Sequence changes in a nanobody against a bacterial putative zinc ribbon protein

The starting design was a nanobody modelled against a putative zinc ribbon domain-containing protein from bacteria. All structures and outcomes described here are model predictions that no experiment has checked.

Target sequence: MEERKFCQCCGMPLDKPADAGTEANGSPSADYCRYCYQKGAFTAPDATMDDIIAFNLKFNAENGHPFGPQEEAEKMMRSWFPTLKRWQKA

Starting nanobody: DVQLVESGGGLVHPGGSLRLSCAASGRIFSFYSAGWFRQAPGKDREFVAAIDNIDGSTYYADSVQGRFTISRDNDKNSVYLQMNSLKPEDTAVYYCAAAFRLDQLYSPSGPSYWGRGTQVTVSS

Predicted starting complex, target first:
């Protein structure tokens, strides 16, 4: 098991306390990042998994490919994201 | 993907006020910080105001500080610019913009999405 945690919505690494989202009482989320989850709710509650993957690919293209080449990043997310807590039941 | 549509521009006398609106489409607009730019005839597009998508922090160009207020309504997928004490120098096409980070909204090269613009004319 890797010690590194990832946002269970968008796959963002949760390396620092500031990366975490917030629960309704303000405590840090164990599962979701600050972009995806605030005050106990998703910030984009109607988003689909495809919407999040497309957002991540646009970010990757515009920010120097931190996730690697576009094709490989997409393949990885399409294989990985269905296992994330937000997407498991969809 | 994301489309941004500005409204609320028009003709106003010096000292007057206008409120610009930017309606965003798309289910992931909450992931973007938003801002306003403007472009006067014959000039480069310039930063006006920006607002962070998470904590709502705001930043303004010196030329509009104290007169303009940016705000955001996540429930309506909308961003606003309240413009008070308007001057002829504020005459421009005003553009809504969206970027991954707040600091990308400080220059015209940073935003990922742009609206089509709305004309503001401040004249006697």
């Amino acid at each position: 098991m890797e010690e590194r945690k990832f946002c269970q919505c968008c796959g963002m690494p949760l390396d620092k306390p500031a990366d975490a989202g917030t629960e309704a009482n303000g405590s840090p989320s164990a599962d979701y990042c600050r972009y995806c989850y605030q005050k106990g709710a998703f910030t984009a509650p109607d988003a689909t998994m495809d919407d999040i993957i497309a957002f991540n690919l646009k970010f990757n293209a515009e920010n120097g490919h931190p996730f690697g080449p576009q094709e490989e990043a997409e393949k990885m997310m399409r294989s990985w994201f269905p296992t994330l807590k937000r997407w498991q039941k969809a | 993907d994301v489309q941004l549509v500005e409204s609320g521009g028009g003709l106003v006398h010096p000292g007057g006020s206008l409120r610009l609106s930017c309606a965003a489409s798309g289910r992931i607009f909450s992931f973007y910080s938003a801002g306003w730019f403007r472009q006067a005839p014959g000039k480069d597009r310039e930063f006006v105001a920006a607002i962070d998508n998470i904590d709502g922090s705001t930043y303004y160009a010196d030329s509009v500080q104290g007169r303009f207020t940016i705000s955001r309504d996540n429930d309506k997928n909308s961003v606003y610019l309240q413009m008070n004490s308007l001057k002829p120098e504020d005459t421009a096409v005003y553009y809504c913009a969206a970027a991954f980070r707040l600091d990308q909204l400080y220059s015209p090269s940073g935003p990922s999405y742009w609206g089509r613009g709305t004309q503001v004319t401040v004249s006697s």

Residues are numbered sequentially along each chain, without an antibody scheme. In CDR1, R27 and I28 lay against the target's helical D51, S30 hydrogen-bonded to the backbone of target T43, and F31 and Y32 met target F55. I54 in CDR2 rested on target Y35. From CDR3, F100, S112 and Y113 covered the target helix from F55 to E62. Mutations always refer to the nanobody, and the parent sequence is the best design at each point.

Variant 1. F31I/S112T changed a ring touching target C36, I52 and F55, and a serine hydrogen-bonded to target E62. Upon these mutations, the complex was predicted to form far less readily. No reliable pose emerged, and either beta-branched replacement could have been responsible.

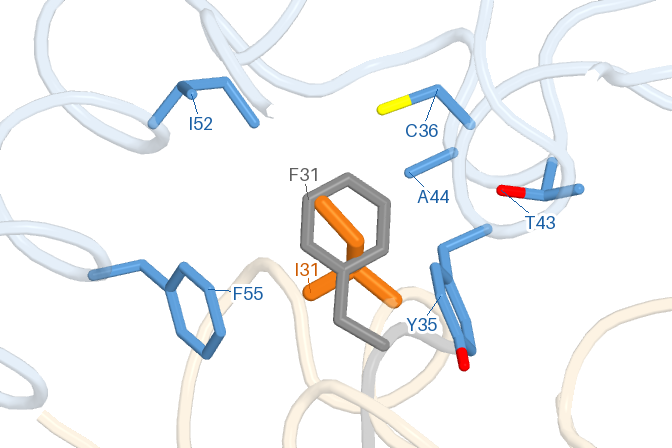
F31I near target C36, I52 and F55, with the old side chain gray, the new one orange and target residues blue. Dashes in these pictures mark polar contacts in a single prediction; the text counts only contacts that most of the models share.

Variant 2. Y113F removed the hydroxyl from a CDR3 ring lying against target K58. The modelled nanobody was left about as able to bind. F113 kept the contact, suggesting that the hydroxyl added little, and the parent was retained.

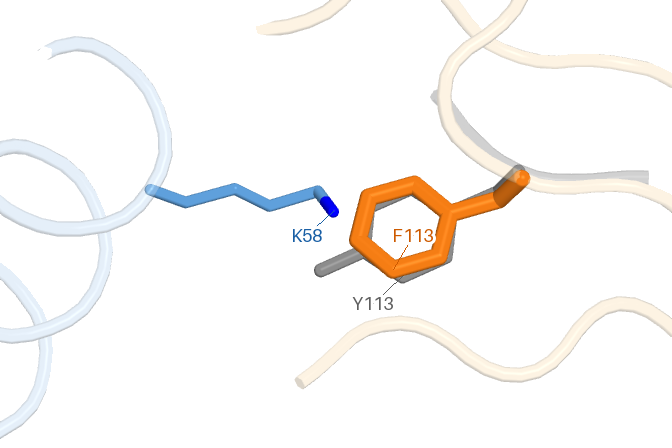
Y113F beside target K58.

Variant 3. R27V replaced an arginine that touched target D46 and A47 and formed a salt bridge with D51. The variant performed far worse than the parent in the model and could not be placed with confidence. Valine probably lacked the reach and charge to serve this acidic patch.

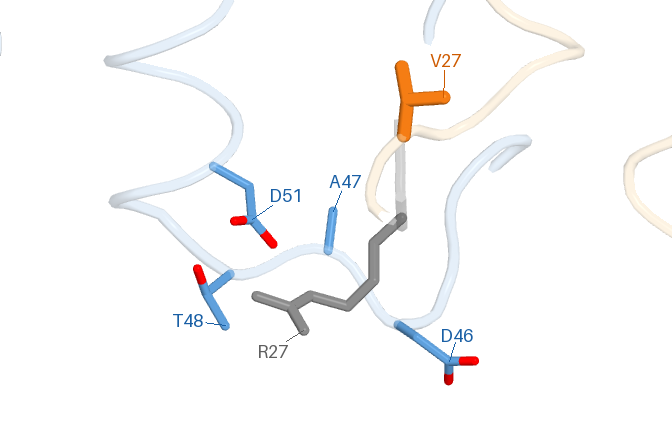
R27V laid onto the earlier design's pose, with target D46, A47 and D51.

Variant 4. S112K put a long, positive side chain in place of the hydroxyl bonded to target E62. Predicted complex formation fell sharply, with no dependable pose. Although its charge complements glutamate, lysine may have been too large here.

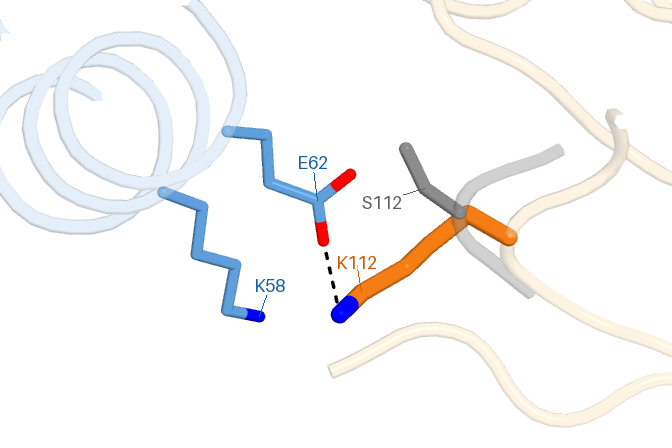
S112K near target K58 and E62.

Variant 5. F31L/S33P changed the ring on target C36, I52 and F55, along with a CDR1 serine that had no stable target contact. The nanobody was expected to be less able to bind. L31 touched target A44 and F55, P33 made no lasting contact, and S30 and F100 lost packing against target T43 and E62, respectively.

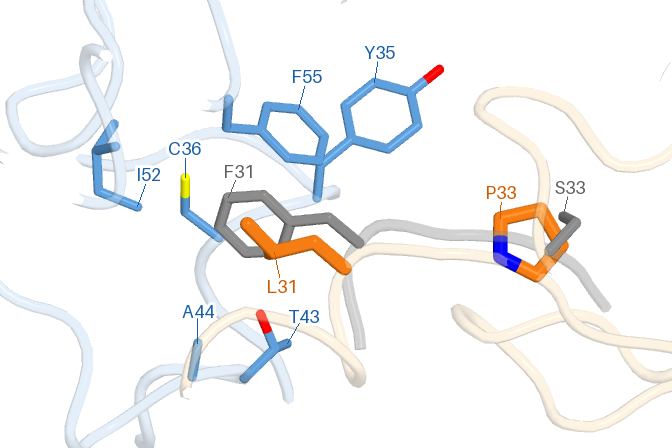
F31L/S33P, with target C36, A44, I52 and F55.

Variant 6. F31L alone replaced the same ring, leaving S33 intact. It performed better in the model and became the parent. L31 again traded target C36 and I52 for A44 while keeping F55. Some neighboring contacts also disappeared, so leucine may simply have fitted more comfortably. The comparison implicated proline in variant 5, perhaps through backbone strain.

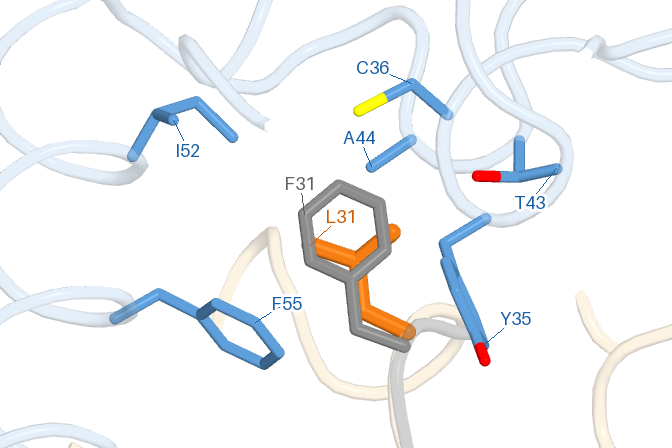
F31L among target C36, A44, I52 and F55.

Variant 7. N53Q/P111V altered CDR2 and CDR3 residues that lacked steady contact with the target. The complex was predicted to form more readily, and both mutations were carried forward. The longer Q53 reached target Y35, R27 regained target A47, and V111 made no stable contact. The added reach may have helped, but neither mutation was tested alone.

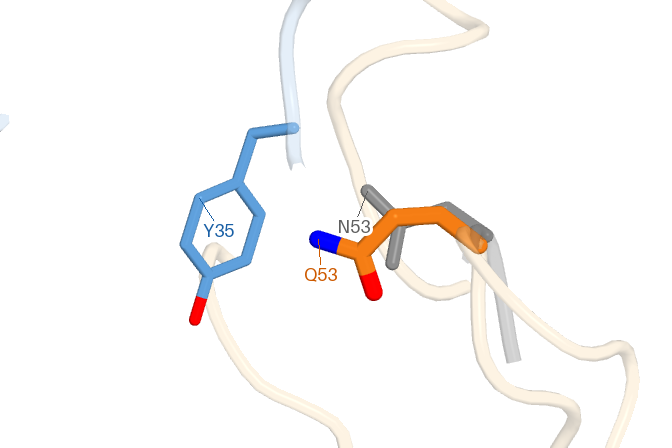
N53Q beside target Y35.

Variant 8. I54M/F100E changed the isoleucine then resting on target R34 and Y35 and the ring on target F55, K58 and F59. The modelled nanobody was far less able to bind and had no credible pose. A carboxylate would suit that aromatic surface poorly, though I54M may have contributed.

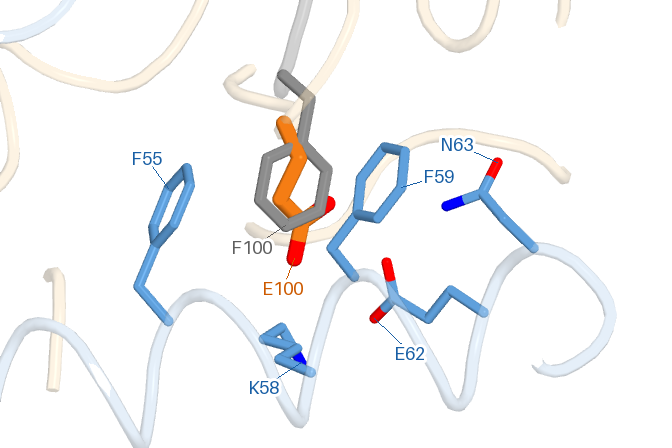
F100E near target F55, K58, F59 and E62.

Variant 9. F100L alone placed a smaller hydrophobic residue at the contact with target F55, K58 and F59. Its computed performance was far below the parent's, again without a reliable pose. Hydrophobicity alone seemed insufficient where a broad, flat ring had been.

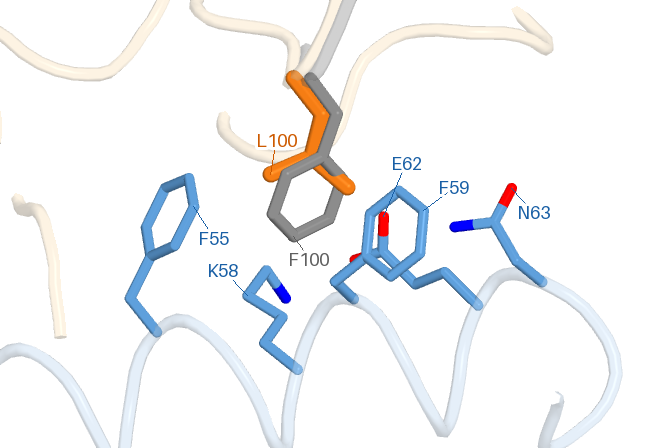
F100L near target F55, K58 and F59.

Variant 10. L31F/Q53N restored two starting residues, replacing the leucine on target A44 and F55 and the glutamine on target Y35. The complex was predicted to form much less readily. F31 recovered target C36 and I52, while N53 only grazed Y35. The loss agreed with the earlier preference for L31, although the contacts did not explain its size.

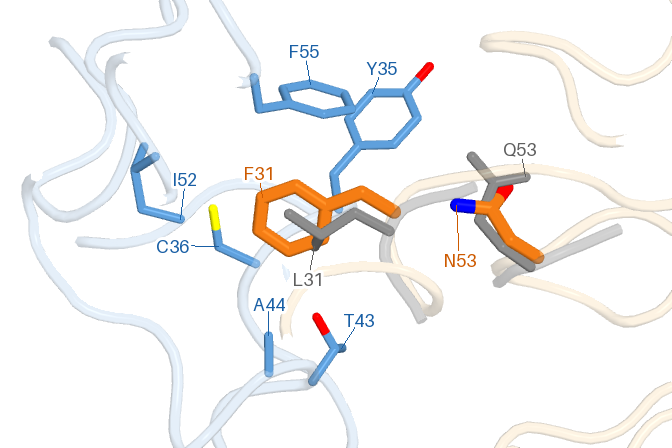
L31F/Q53N, with target Y35, C36, A44, I52 and F55.

Variant 11. I28V/Q104K shortened a CDR1 residue on target D51 and added charge at a CDR3 position that scarcely met target N63. The nanobody was expected to bind better, and this became the parent. V28 touched target D51 and F55, R27 gained packing on D51, and K104 remained peripheral. Valine may have let CDR1 settle closer, but the two effects were not separated.

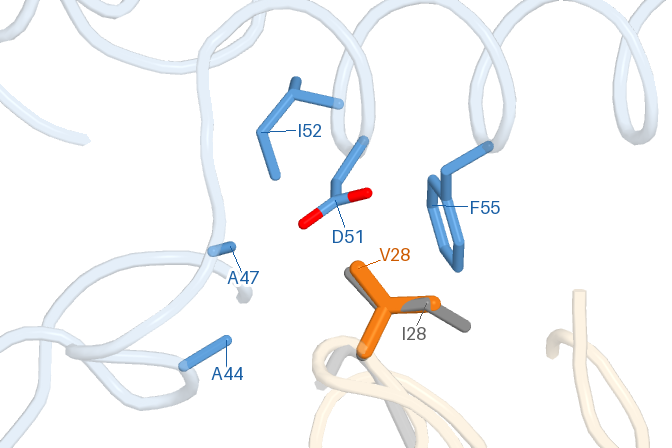
I28V beside target D51 and F55.

Variant 12. V28M/S112R enlarged the valine on target D51 and F55 and the serine bonded to target E62. The variant fared far worse in the model. M28 additionally reached target A47 and I52, and R112 formed a salt bridge with E62. However, R27 lost packing on target A47 and D51, and Y113 left target K58, suggesting that the added bulk displaced neighbors.

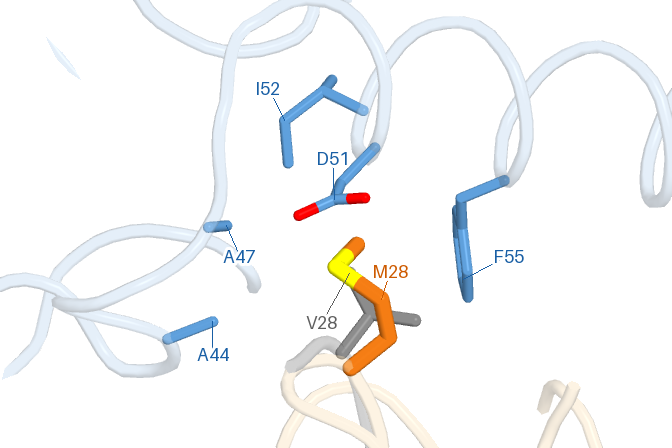
V28M among target A47, D51, I52 and F55.

Variant 13. S112E exchanged the hydroxyl bonded to target E62 for a carboxylate. The modelled complex formed far less readily. E112 made a salt bridge with target K58 but sat near the like-charged E62, while F100 lost K58 and V28 lost target F55. With lysine also disfavored, size probably mattered as well as repulsion.

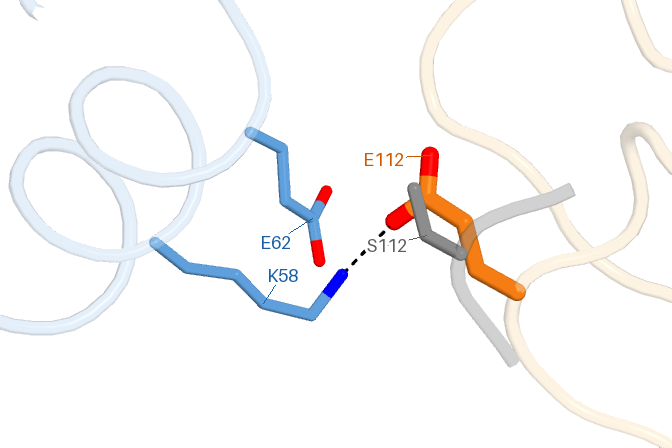
S112E with target K58 and E62.

Variant 14. R27K/Y32W changed the arginine paired with target D51 and the tyrosine on target F55. Predicted binding weakened. K27 kept target D46 and A47 but lost the salt bridge, while W32 added target K58. V28 and L31 lost target F55 and A44, respectively. Either the missing bridge or the larger ring could have been the cause.

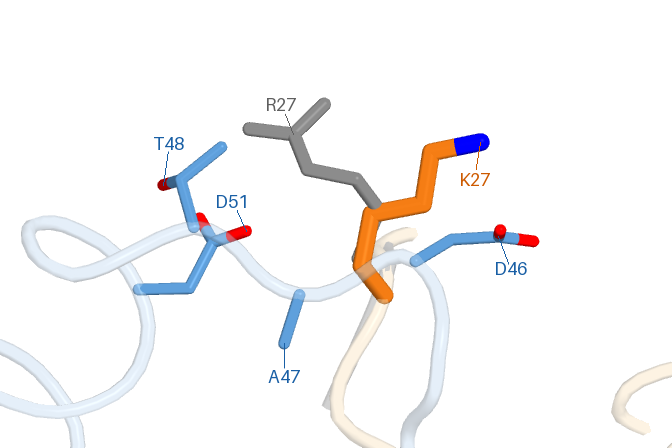
R27K near target D46, A47 and D51.

Variant 15. F100N/Y113K removed the ring on target F55, K58 and F59 and the ring on K58 alone. Computed performance was far worse than the parent's. N100 kept F55 and F59 and hydrogen-bonded to target E62, but K113 brought positive charge close to K58. Lost aromatic surface and repulsion probably outweighed the new bond.

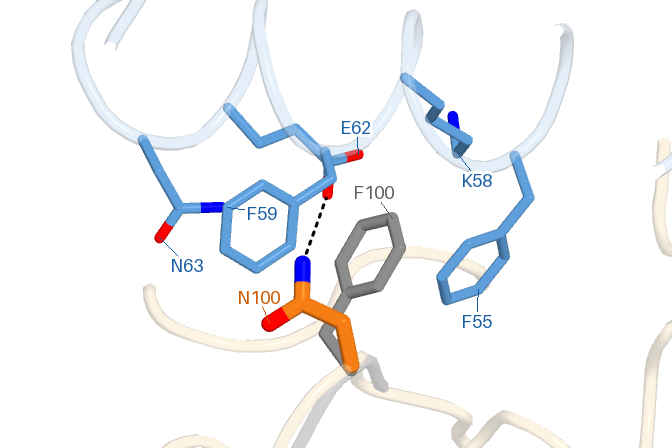
F100N among target F55, K58, F59 and E62.

Variant 16. K104Y replaced the lysine that just brushed target N63. The complex was predicted to form about as readily, so K104 stayed. Y104 leaned on N63 and hydrogen-bonded to it, but contacts at this edge apparently added little.

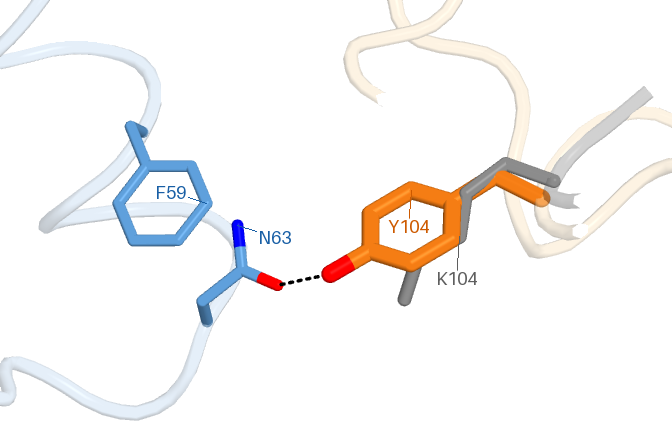
K104Y near target F59 and N63.

Variant 17. V28D/S30E made acids of the valine on target D51 and F55 and the serine bonded to target T43. The nanobody was expected to be much less able to bind. D28 kept only D51, and E30 bonded to the backbone of target D46, close to its negative side chain. R27 lost its salt bridge, plausibly because the added acids disturbed an already acidic site.

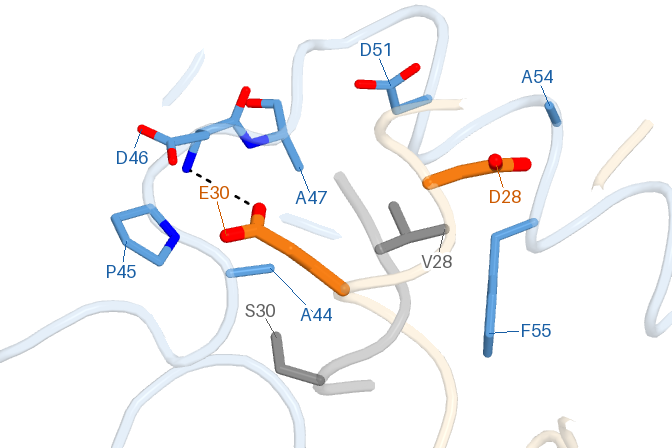
V28D/S30E near target A44, D46, D51 and F55.

The best design overall was variant 11, carrying I28V/F31L/N53Q/Q104K/P111V. It was predicted to bind far better than the start, with a confidently modelled interface.

Final nanobody: DVQLVESGGGLVHPGGSLRLSCAASGRVFSLYSAGWFRQAPGKDREFVAAIDQIDGSTYYADSVQGRFTISRDNDKNSVYLQMNSLKPEDTAVYYCAAAFRLDKLYSPSGVSYWGRGTQVTVSS

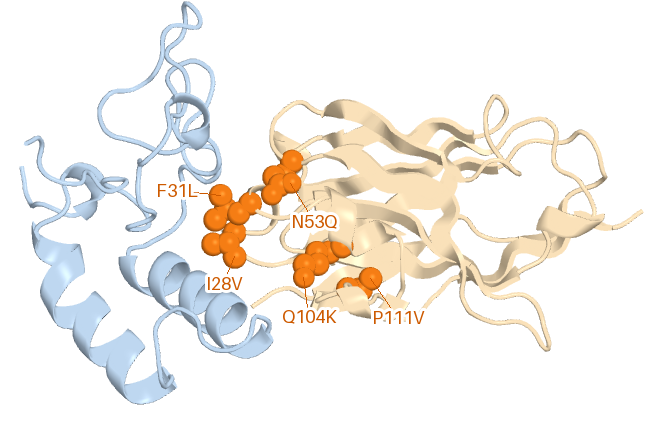
The final complex, with the target pale blue, the nanobody pale orange and side chains differing from the start as orange spheres.

For this target, the predictions favor a nanobody that pairs R27 with target D51 and surrounds target F55 with V28, L31, Y32 and F100. Position 31 suits leucine, whereas 100 appears to need its ring, and 113 accepts tyrosine or phenylalanine against target K58. Small serines at 30 and 112 supply hydrogen bonds to target T43 and E62, and I54 covers target R34 and Y35. Q53, K104 and V111 arrived in favorable pairs, so their individual value is uncertain. The predictions argue against larger residues at 112, proline at 33, acids in CDR1 near target D46 and D51, and trading a core contact for extra ones elsewhere.